Mutational analysis of a minibinder against a SWIM-type domain-containing protein

The target is a SWIM-type domain-containing protein from Desulfobacterales.

Target sequence, possibly a single domain: MTLSDNPFKELTWVDLMLWTNKRTVAAGKTFFQTKKVRQLAMTRTGGILAWVDAEEPFATRVEYNEGDLIAECTCQPLGNACIHAIAVIIEYIAHLKKQLDVPVAPPNDERFYLL

Starting binder sequence: SLRAVYRRERRKMAKKFKALFGDKPDKYKDFVFKAIEVVNGFFSEVDELVDSLEKAGLDNEESAKLLEKYIKSVTEELLKKLAKEFKELIRKNQ

The predicted pose of the binder on its target:
Amino acid sequence: MTLSDNPFKELTWVDLMLWTNKRTVAAGKTFFQTKKVRQLAMTRTGGILAWVDAEEPFATRVEYNEGDLIAECTCQPLGNACIHAIAVIIEYIAHLKKQLDVPVAPPNDERFYLL
Amino acid sequence: SLRAVYRRERRKMAKKFKALFGDKPDKYKDFVFKAIEVVNGFFSEVDELVDSLEKAGLDNEESAKLLEKYIKSVTEELLKKLAKEFKELIRKNQ
Repeated sequence: MTLSDNPFKELTWVDLMLWTNKRTVAAGKTFFQTKKVRQLAMTRTGGILAWVDAEEPFATRVEYNEGDLIAECTCQPLGNACIHAIAVIIEYIAHLKKQLDVPVAPPNDERFYLL
Repeated sequence: SLRAVYRRERRKMAKKFKALFGDKPDKYKDFVFKAIEVVNGFFSEVDELVDSLEKAGLDNEESAKLLEKYIKSVTEELLKKLAKEFKELIRKNQ
């Protein structure tokens, strides 16, 4: 899959704000800017996975299925997504723009068990 | 389910919104942000409605069809109003 075919690359601020809200997007951007996202990886289904360092490390997974962003996080968000999911998306987009490799998480990655 | 209808219709509205407003110049960003808040405000109200219907045991096919029709009607009218307001904003800035 080329970078032009990556569905996460096409996400804009409008998409993220409509998916969540302005406050959540702003908070997620702050987590990205303060380097809270660690061990970014891809899932085998084309999603992304990371640790996000907040009051504790949260395991966060985001999938892009059938035009929907679907987020899971050990913070157990009540809405569509949490600030951690936004931060992970922004981190991944930043990796794509810098042409940095993102490794595929092995099937036994502990974050899969936590989610 | 009611949640499936909610997610699907919200996605459709987001796509239509992006088609209308997703690439506008930064000088219109305040309008676009306010328009996003209006859209999100509506879906926040629908989210509460879905919660209430689920708690009342009304997550059934009839309720889902009515919810879909309601959301489609409101979002279509909302997009028309937002587009009209945007055209007026452009006219005033010409």

All structures and changes in binding described here are computed predictions, and none has been confirmed by measurement.

With Arg11Lys/Glu37Met, predicted binding gets much worse than for the starting design, the initial reference. Binder Arg11 lies against target Asp68 and forms a salt bridge with it, while binder Glu37 makes no steady contact. Lysine keeps the charge but may not reproduce the geometry. The variant cannot be placed reliably on the target, so its contacts are unknown.

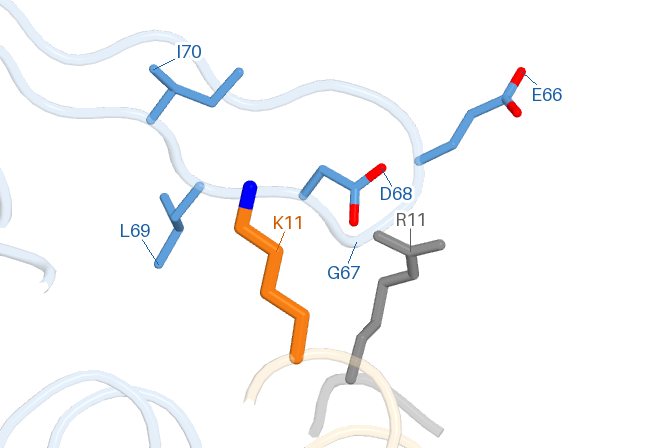
Arg11Lys near target Glu66 to Ile70, with the old side chain gray, the new one orange and target residues blue. These views use one predicted model apiece and draw its polar contacts as dashes; the text follows the consensus of the predictions, so the two can differ.

Following Phe17His/Val32Ala, the modelled complex is far less stable, with no dependable binding mode. Binder Phe17 rests on target Val14 and Leu18, and binder Val32 only grazes Val14. A polar histidine probably suits this hydrophobic patch poorly.

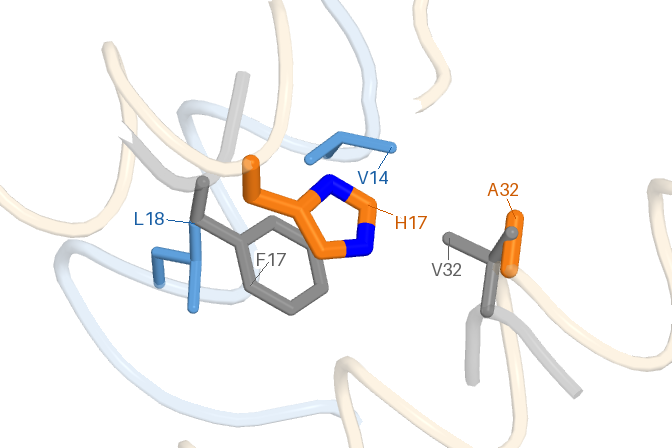
Phe17His/Val32Ala with target Val14 and Leu18.

The predicted effect of Phe33Ala/Ile36Leu is strongly unfavorable, leaving the interface undefined. In the reference, binder Phe33 covers target Met17, and binder Ile36 spans target Val14, Met17 and Leu18. Lost bulk at the first position or altered branching at the second could loosen this packing.

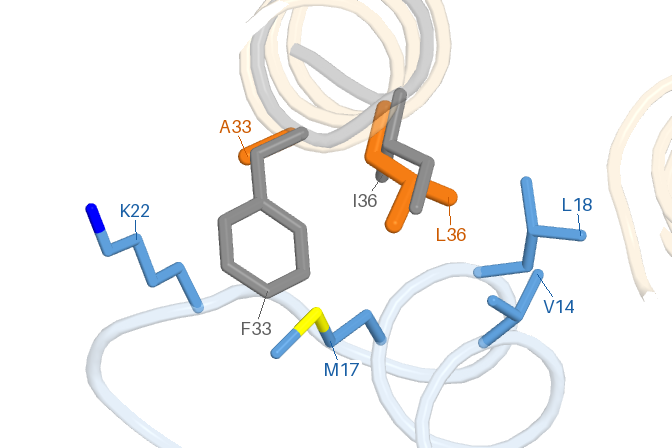
Phe33Ala/Ile36Leu with target Val14, Met17, Leu18 and Lys22.

For Lys29Glu/Asn40Gln, computed binding gets much weaker, and the binder's placement is uncertain. Binder Lys29 has no steady partner, whereas Asn40 hydrogen-bonds to the backbone of target Met17. Glutamine's extra methylene may push the amide out of register.

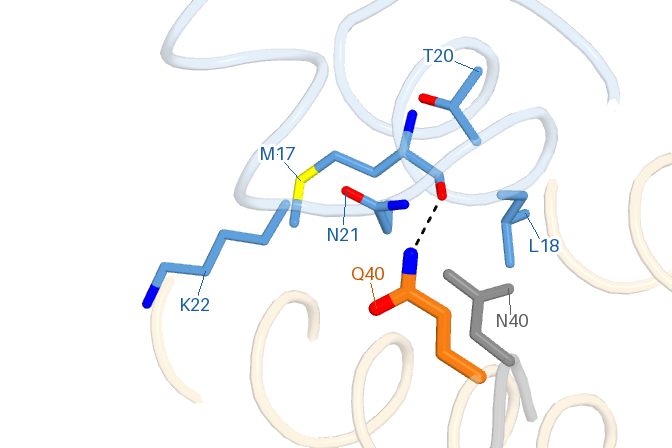
Asn40Gln with target Met17, Leu18 and Thr20 to Lys22.

Following Pro25Ala/Lys29Glu, the complex is predicted to be far more stable. Neither original residue touches the target consistently, but Ala25 and Glu29 both pack against target Trp13, and binder Asp26 gains a hydrogen bond to it. Binder Val32 and Ile36 also meet this tryptophan. Removing proline may let the end of the first helix settle around the large indole ring, although neither mutation is tested alone. Since Glu29 is accommodated here, Asn40Gln is the likelier cause of the preceding loss. This variant becomes the reference.

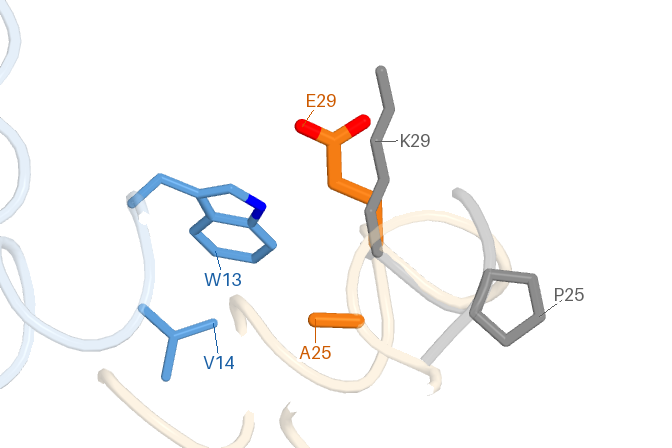
Pro25Ala/Lys29Glu with target Trp13 and Val14, the old binder superimposed on the new pose.

Lys18Thr/Ala25Arg is strongly unfavorable for predicted binding and yields no trustworthy arrangement. Binder Lys18 forms a salt bridge with target Asp15 and a hydrogen bond to the backbone of target Glu10. Short, neutral threonine is unlikely to replace either, and arginine may fit poorly where Ala25 meets target Trp13.

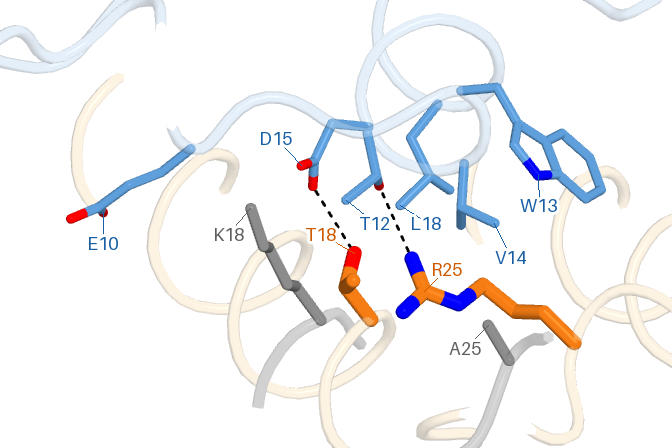
Lys18Thr/Ala25Arg with target Glu10, Thr12 to Asp15, and Leu18.

With Val32Trp/Asn40Trp, expected binding gets much worse. Binder Val32 lies against target Trp13, and binder Asn40 bonds to the target backbone at Met17. Two bulky rings could crowd these sites, though the model is too uncertain to show it.

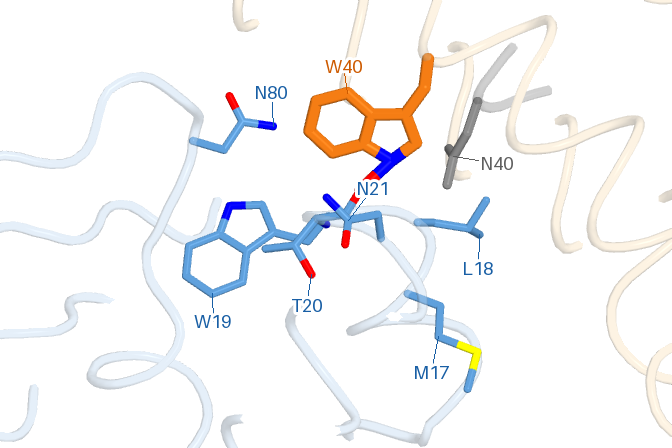
Asn40Trp with target Met17 to Asn21 and Asn80.

After Asp26Trp/Ile36Gly, the computed complex is far less stable and poorly defined. The binder gives up both the carboxylate that bonds to target Trp13 and the side chain spanning target Trp13, Val14, Met17 and Leu18. Glycine may also destabilize the second helix.

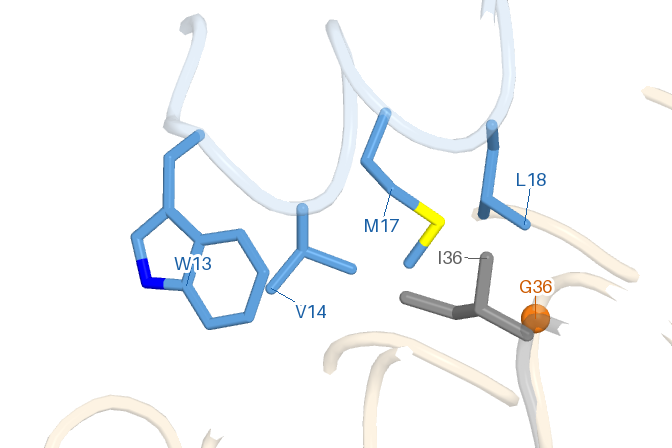
Ile36Gly with target Trp13, Val14, Met17 and Leu18.

The modelled effect of Arg11Gln/Ile36Tyr is highly unfavorable, with no reliable docking. Glutamine lacks the charge for the salt bridge to target Asp68, and tyrosine may be too large for the hydrophobic site that binder Ile36 fills.

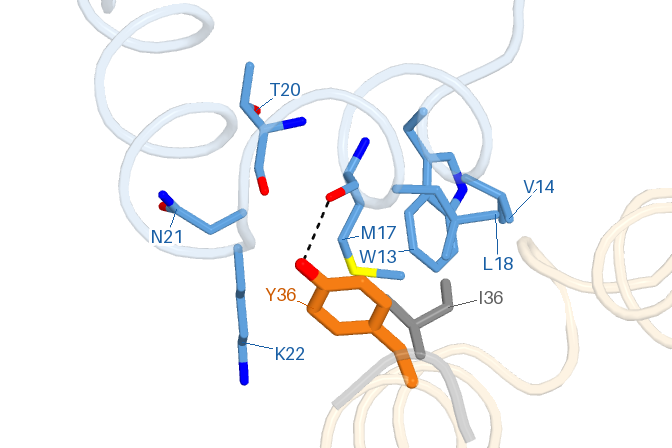
Ile36Tyr with target Trp13, Val14, Met17, Leu18 and Thr20 to Lys22.

When it comes to Phe17Gln/Ala25Gly, predicted binding falls sharply, and no clear interface emerges. Glutamine puts a polar amide in place of the ring on target Val14 and Leu18, while glycine removes the methyl group beside target Trp13. Both plausibly reduce nonpolar packing.

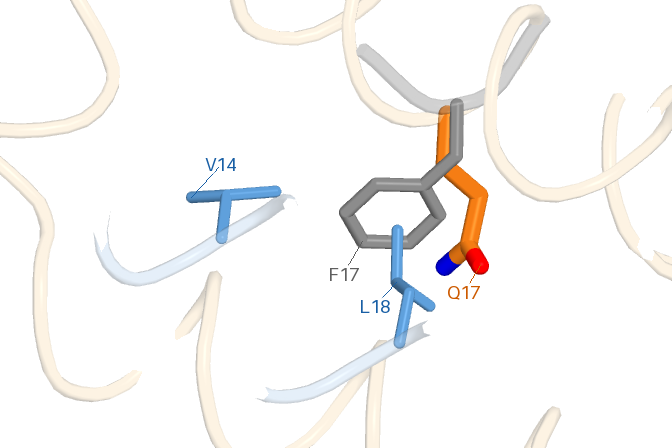
Phe17Gln with target Val14 and Leu18, the variant superimposed on the earlier design's pose.

Following Arg10Val/Phe17Ala, the complex is expected to be far less stable, and its geometry is unresolved. Binder Arg10 hydrogen-bonds to the backbone of target Leu18, which a valine side chain cannot do. Alanine probably also leaves target Val14 and Leu18 partly uncovered.

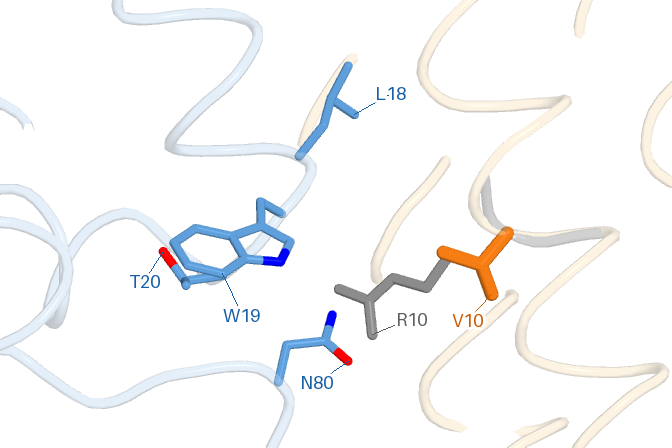
Arg10Val with target Leu18 to Thr20 and Asn80, the variant superimposed on the earlier design's pose.

Ala14Leu/Lys18Arg is computed to be strongly unfavorable for binding. Binder Ala14 sits against target Leu18, where leucine adds bulk. Arginine preserves the charge of binder Lys18 but may not fit between target Glu10 and Asp15. Without a credible structure, the cause remains open.

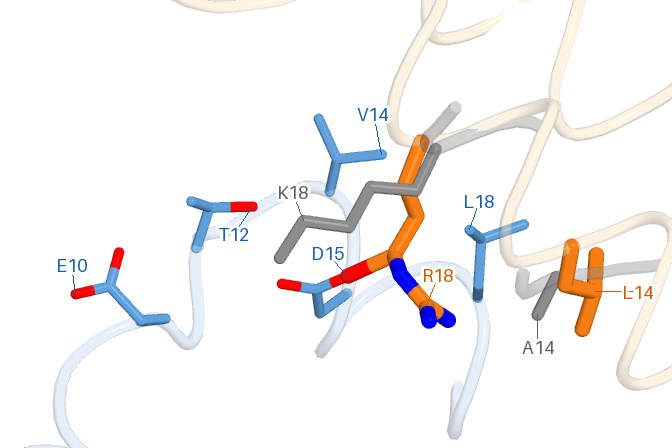
Ala14Leu/Lys18Arg with target Glu10, Thr12, Val14, Asp15 and Leu18.

With Val32Leu/Asn40Glu, modelled binding gets much worse, and the binder has no settled position. Unlike asparagine, charged glutamate cannot donate a side-chain hydrogen bond, which may cost the link to the backbone of target Met17. Leucine could also crowd target Trp13.

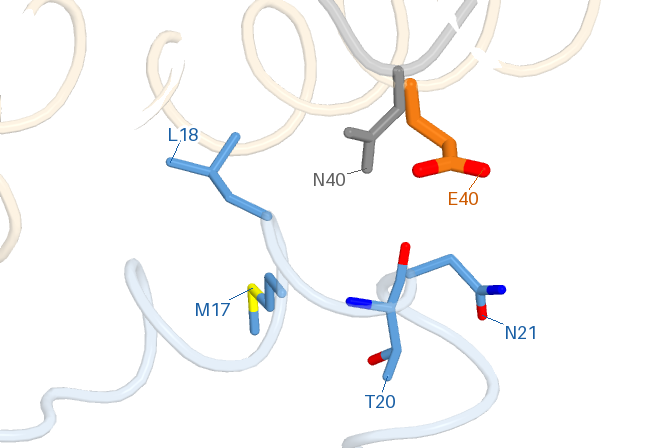
Asn40Glu with target Met17, Leu18, Thr20 and Asn21.

After Phe17Ile/Ala25Gly, the predicted complex is far less stable, and its contacts cannot be assigned. Isoleucine is hydrophobic but may not cover target Val14 and Leu18 as the ring does. Glycine beside target Trp13 could equally be responsible.

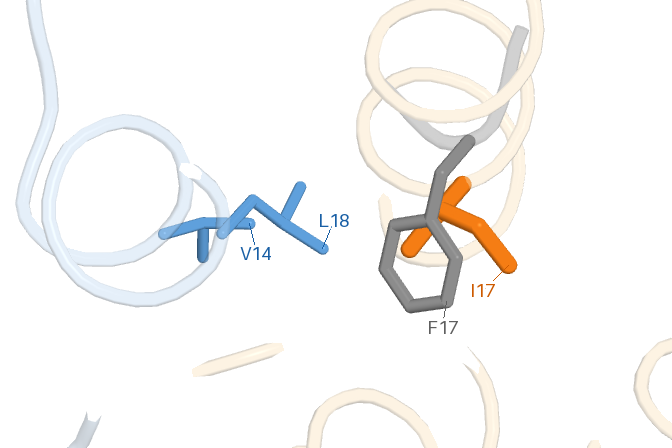
Phe17Ile with target Val14 and Leu18.

The expected effect of Phe17Val/Lys18Met is very unfavorable, with no convincing bound structure. Valine offers target Val14 and Leu18 less surface, and methionine approximates lysine's length without its charge, so both the packing and the pairing with target Asp15 probably suffer.

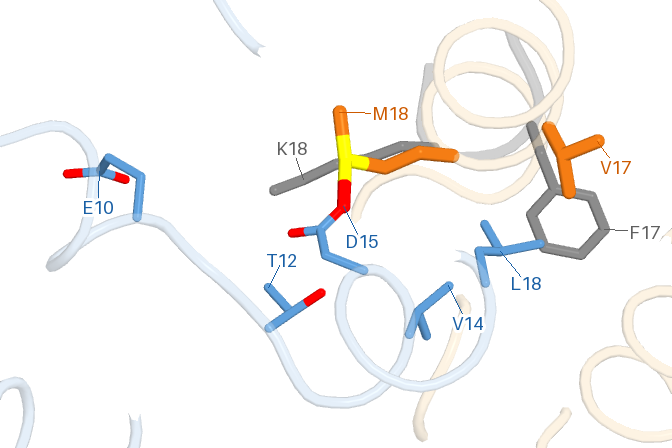
Phe17Val/Lys18Met with target Glu10, Thr12, Val14, Asp15 and Leu18.

For Arg10Leu/Glu29Trp, computed binding drops steeply, and the binder's orientation is doubtful. Leucine's side chain cannot hydrogen-bond to the backbone of target Leu18, and tryptophan may disturb the fit that binder Glu29 has against target Trp13.

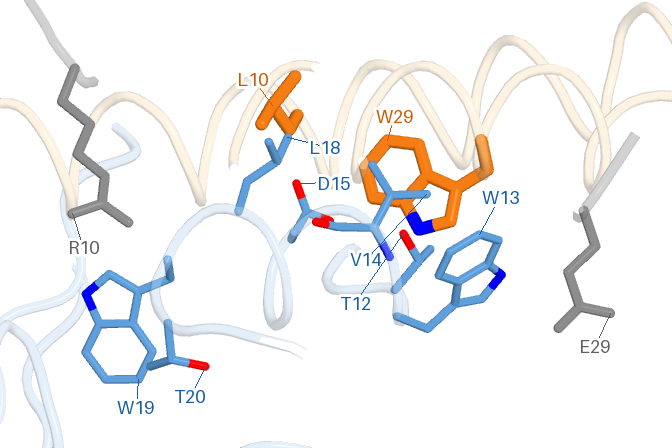
Arg10Leu/Glu29Trp with target Thr12 to Asp15 and Leu18 to Thr20, the variant superimposed on the earlier design's pose.

Following Phe17Leu/Ala25Glu, the modelled complex is far less stable and lacks a reliable geometry. Leucine may match target Val14 and Leu18 less well than a flat ring, while glutamate brings a charge to alanine's nonpolar contact with target Trp13.

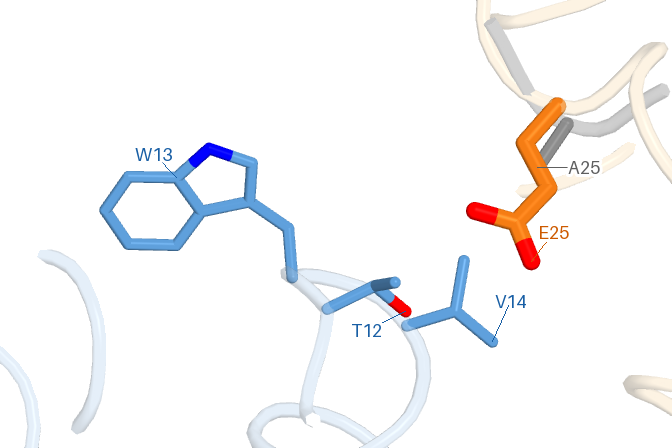
Ala25Glu with target Thr12, Trp13 and Val14.

The predicted effect of Ser1Asp/Phe33Ile is favorable for binding. Binder Phe33 contacts target Met17 and Lys22, whereas Ile33 keeps Met17 and reaches Trp13, which binder Ile36 no longer touches. Binder position 1 has no steady contact before or after. A better fit of the branched side chain between target Trp13 and Met17 is therefore the likelier explanation, though it is not isolated. This variant becomes the reference.

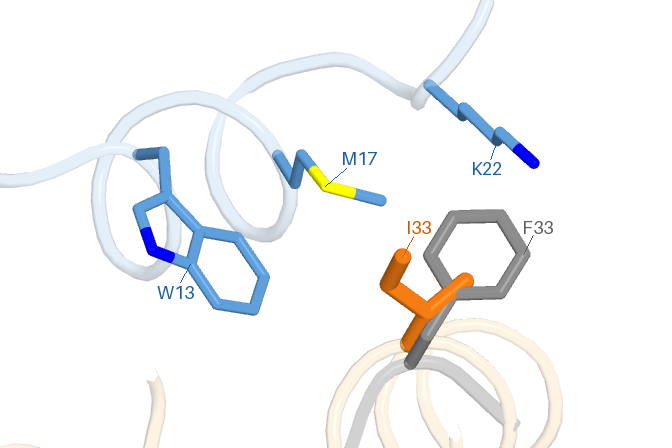
Phe33Ile with target Trp13, Met17 and Lys22.

With Ala14Leu/Ala25Trp, predicted binding gets worse. Binder Leu14 still meets target Leu18, binder Trp25 spreads from target Trp13 onto Thr12 and Val14, and binder Ile33 gains target Lys22. However, binder Arg11 and Phe17 stop packing against target Asp68 and Val14, respectively, and binder Lys18 loses its hydrogen bond to target Glu10. The larger side chains appear to add local contact at the expense of the fit elsewhere, and they are not kept.

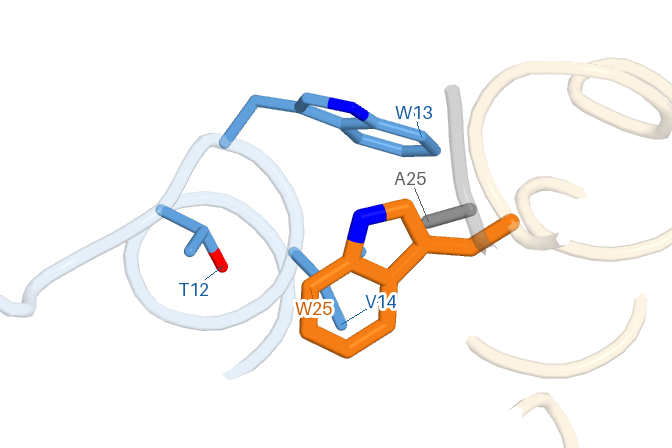
Ala25Trp with target Thr12, Trp13 and Val14.

The best design overall carries Ser1Asp/Pro25Ala/Lys29Glu/Phe33Ile. It is predicted to bind far better than the starting design, with a confidently modelled interface.

Final binder sequence: DLRAVYRRERRKMAKKFKALFGDKADKYEDFVIKAIEVVNGFFSEVDELVDSLEKAGLDNEESAKLLEKYIKSVTEELLKKLAKEFKELIRKNQ

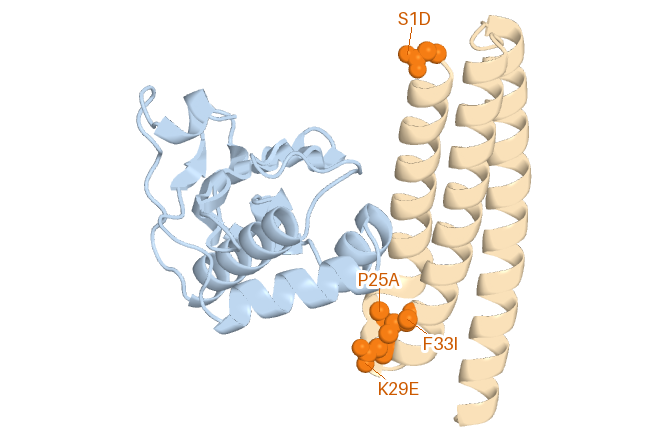
The final complex, with the target pale blue, the binder pale orange and the side chains that differ from the start as orange spheres.

The predictions favor a binder that covers target Trp13, Val14, Met17 and Leu18 with closely fitted side chains from two helices. Binder Ala25, Glu29, Val32 and Ile33 surround target Trp13, and binder Asp26 supplies a hydrogen bond to it. The rest of the patch takes the binder's small Ala14, aromatic Phe17 and branched Ile36 and Val39. Around this core, positively charged binder Arg11 and Lys18 pair with target Asp68 and Asp15. Binder Arg10 hydrogen-bonds to the target backbone at Leu18, and the short amide of binder Asn40 does so at Met17 and Thr20.

The predictions disfavor replacing binder Phe17 or Ile36, altering these polar anchors even conservatively, enlarging positions 14 and 25 together, or placing proline, glycine or a charge at position 25. Because every variant pairs two mutations, these preferences for individual positions remain inferences.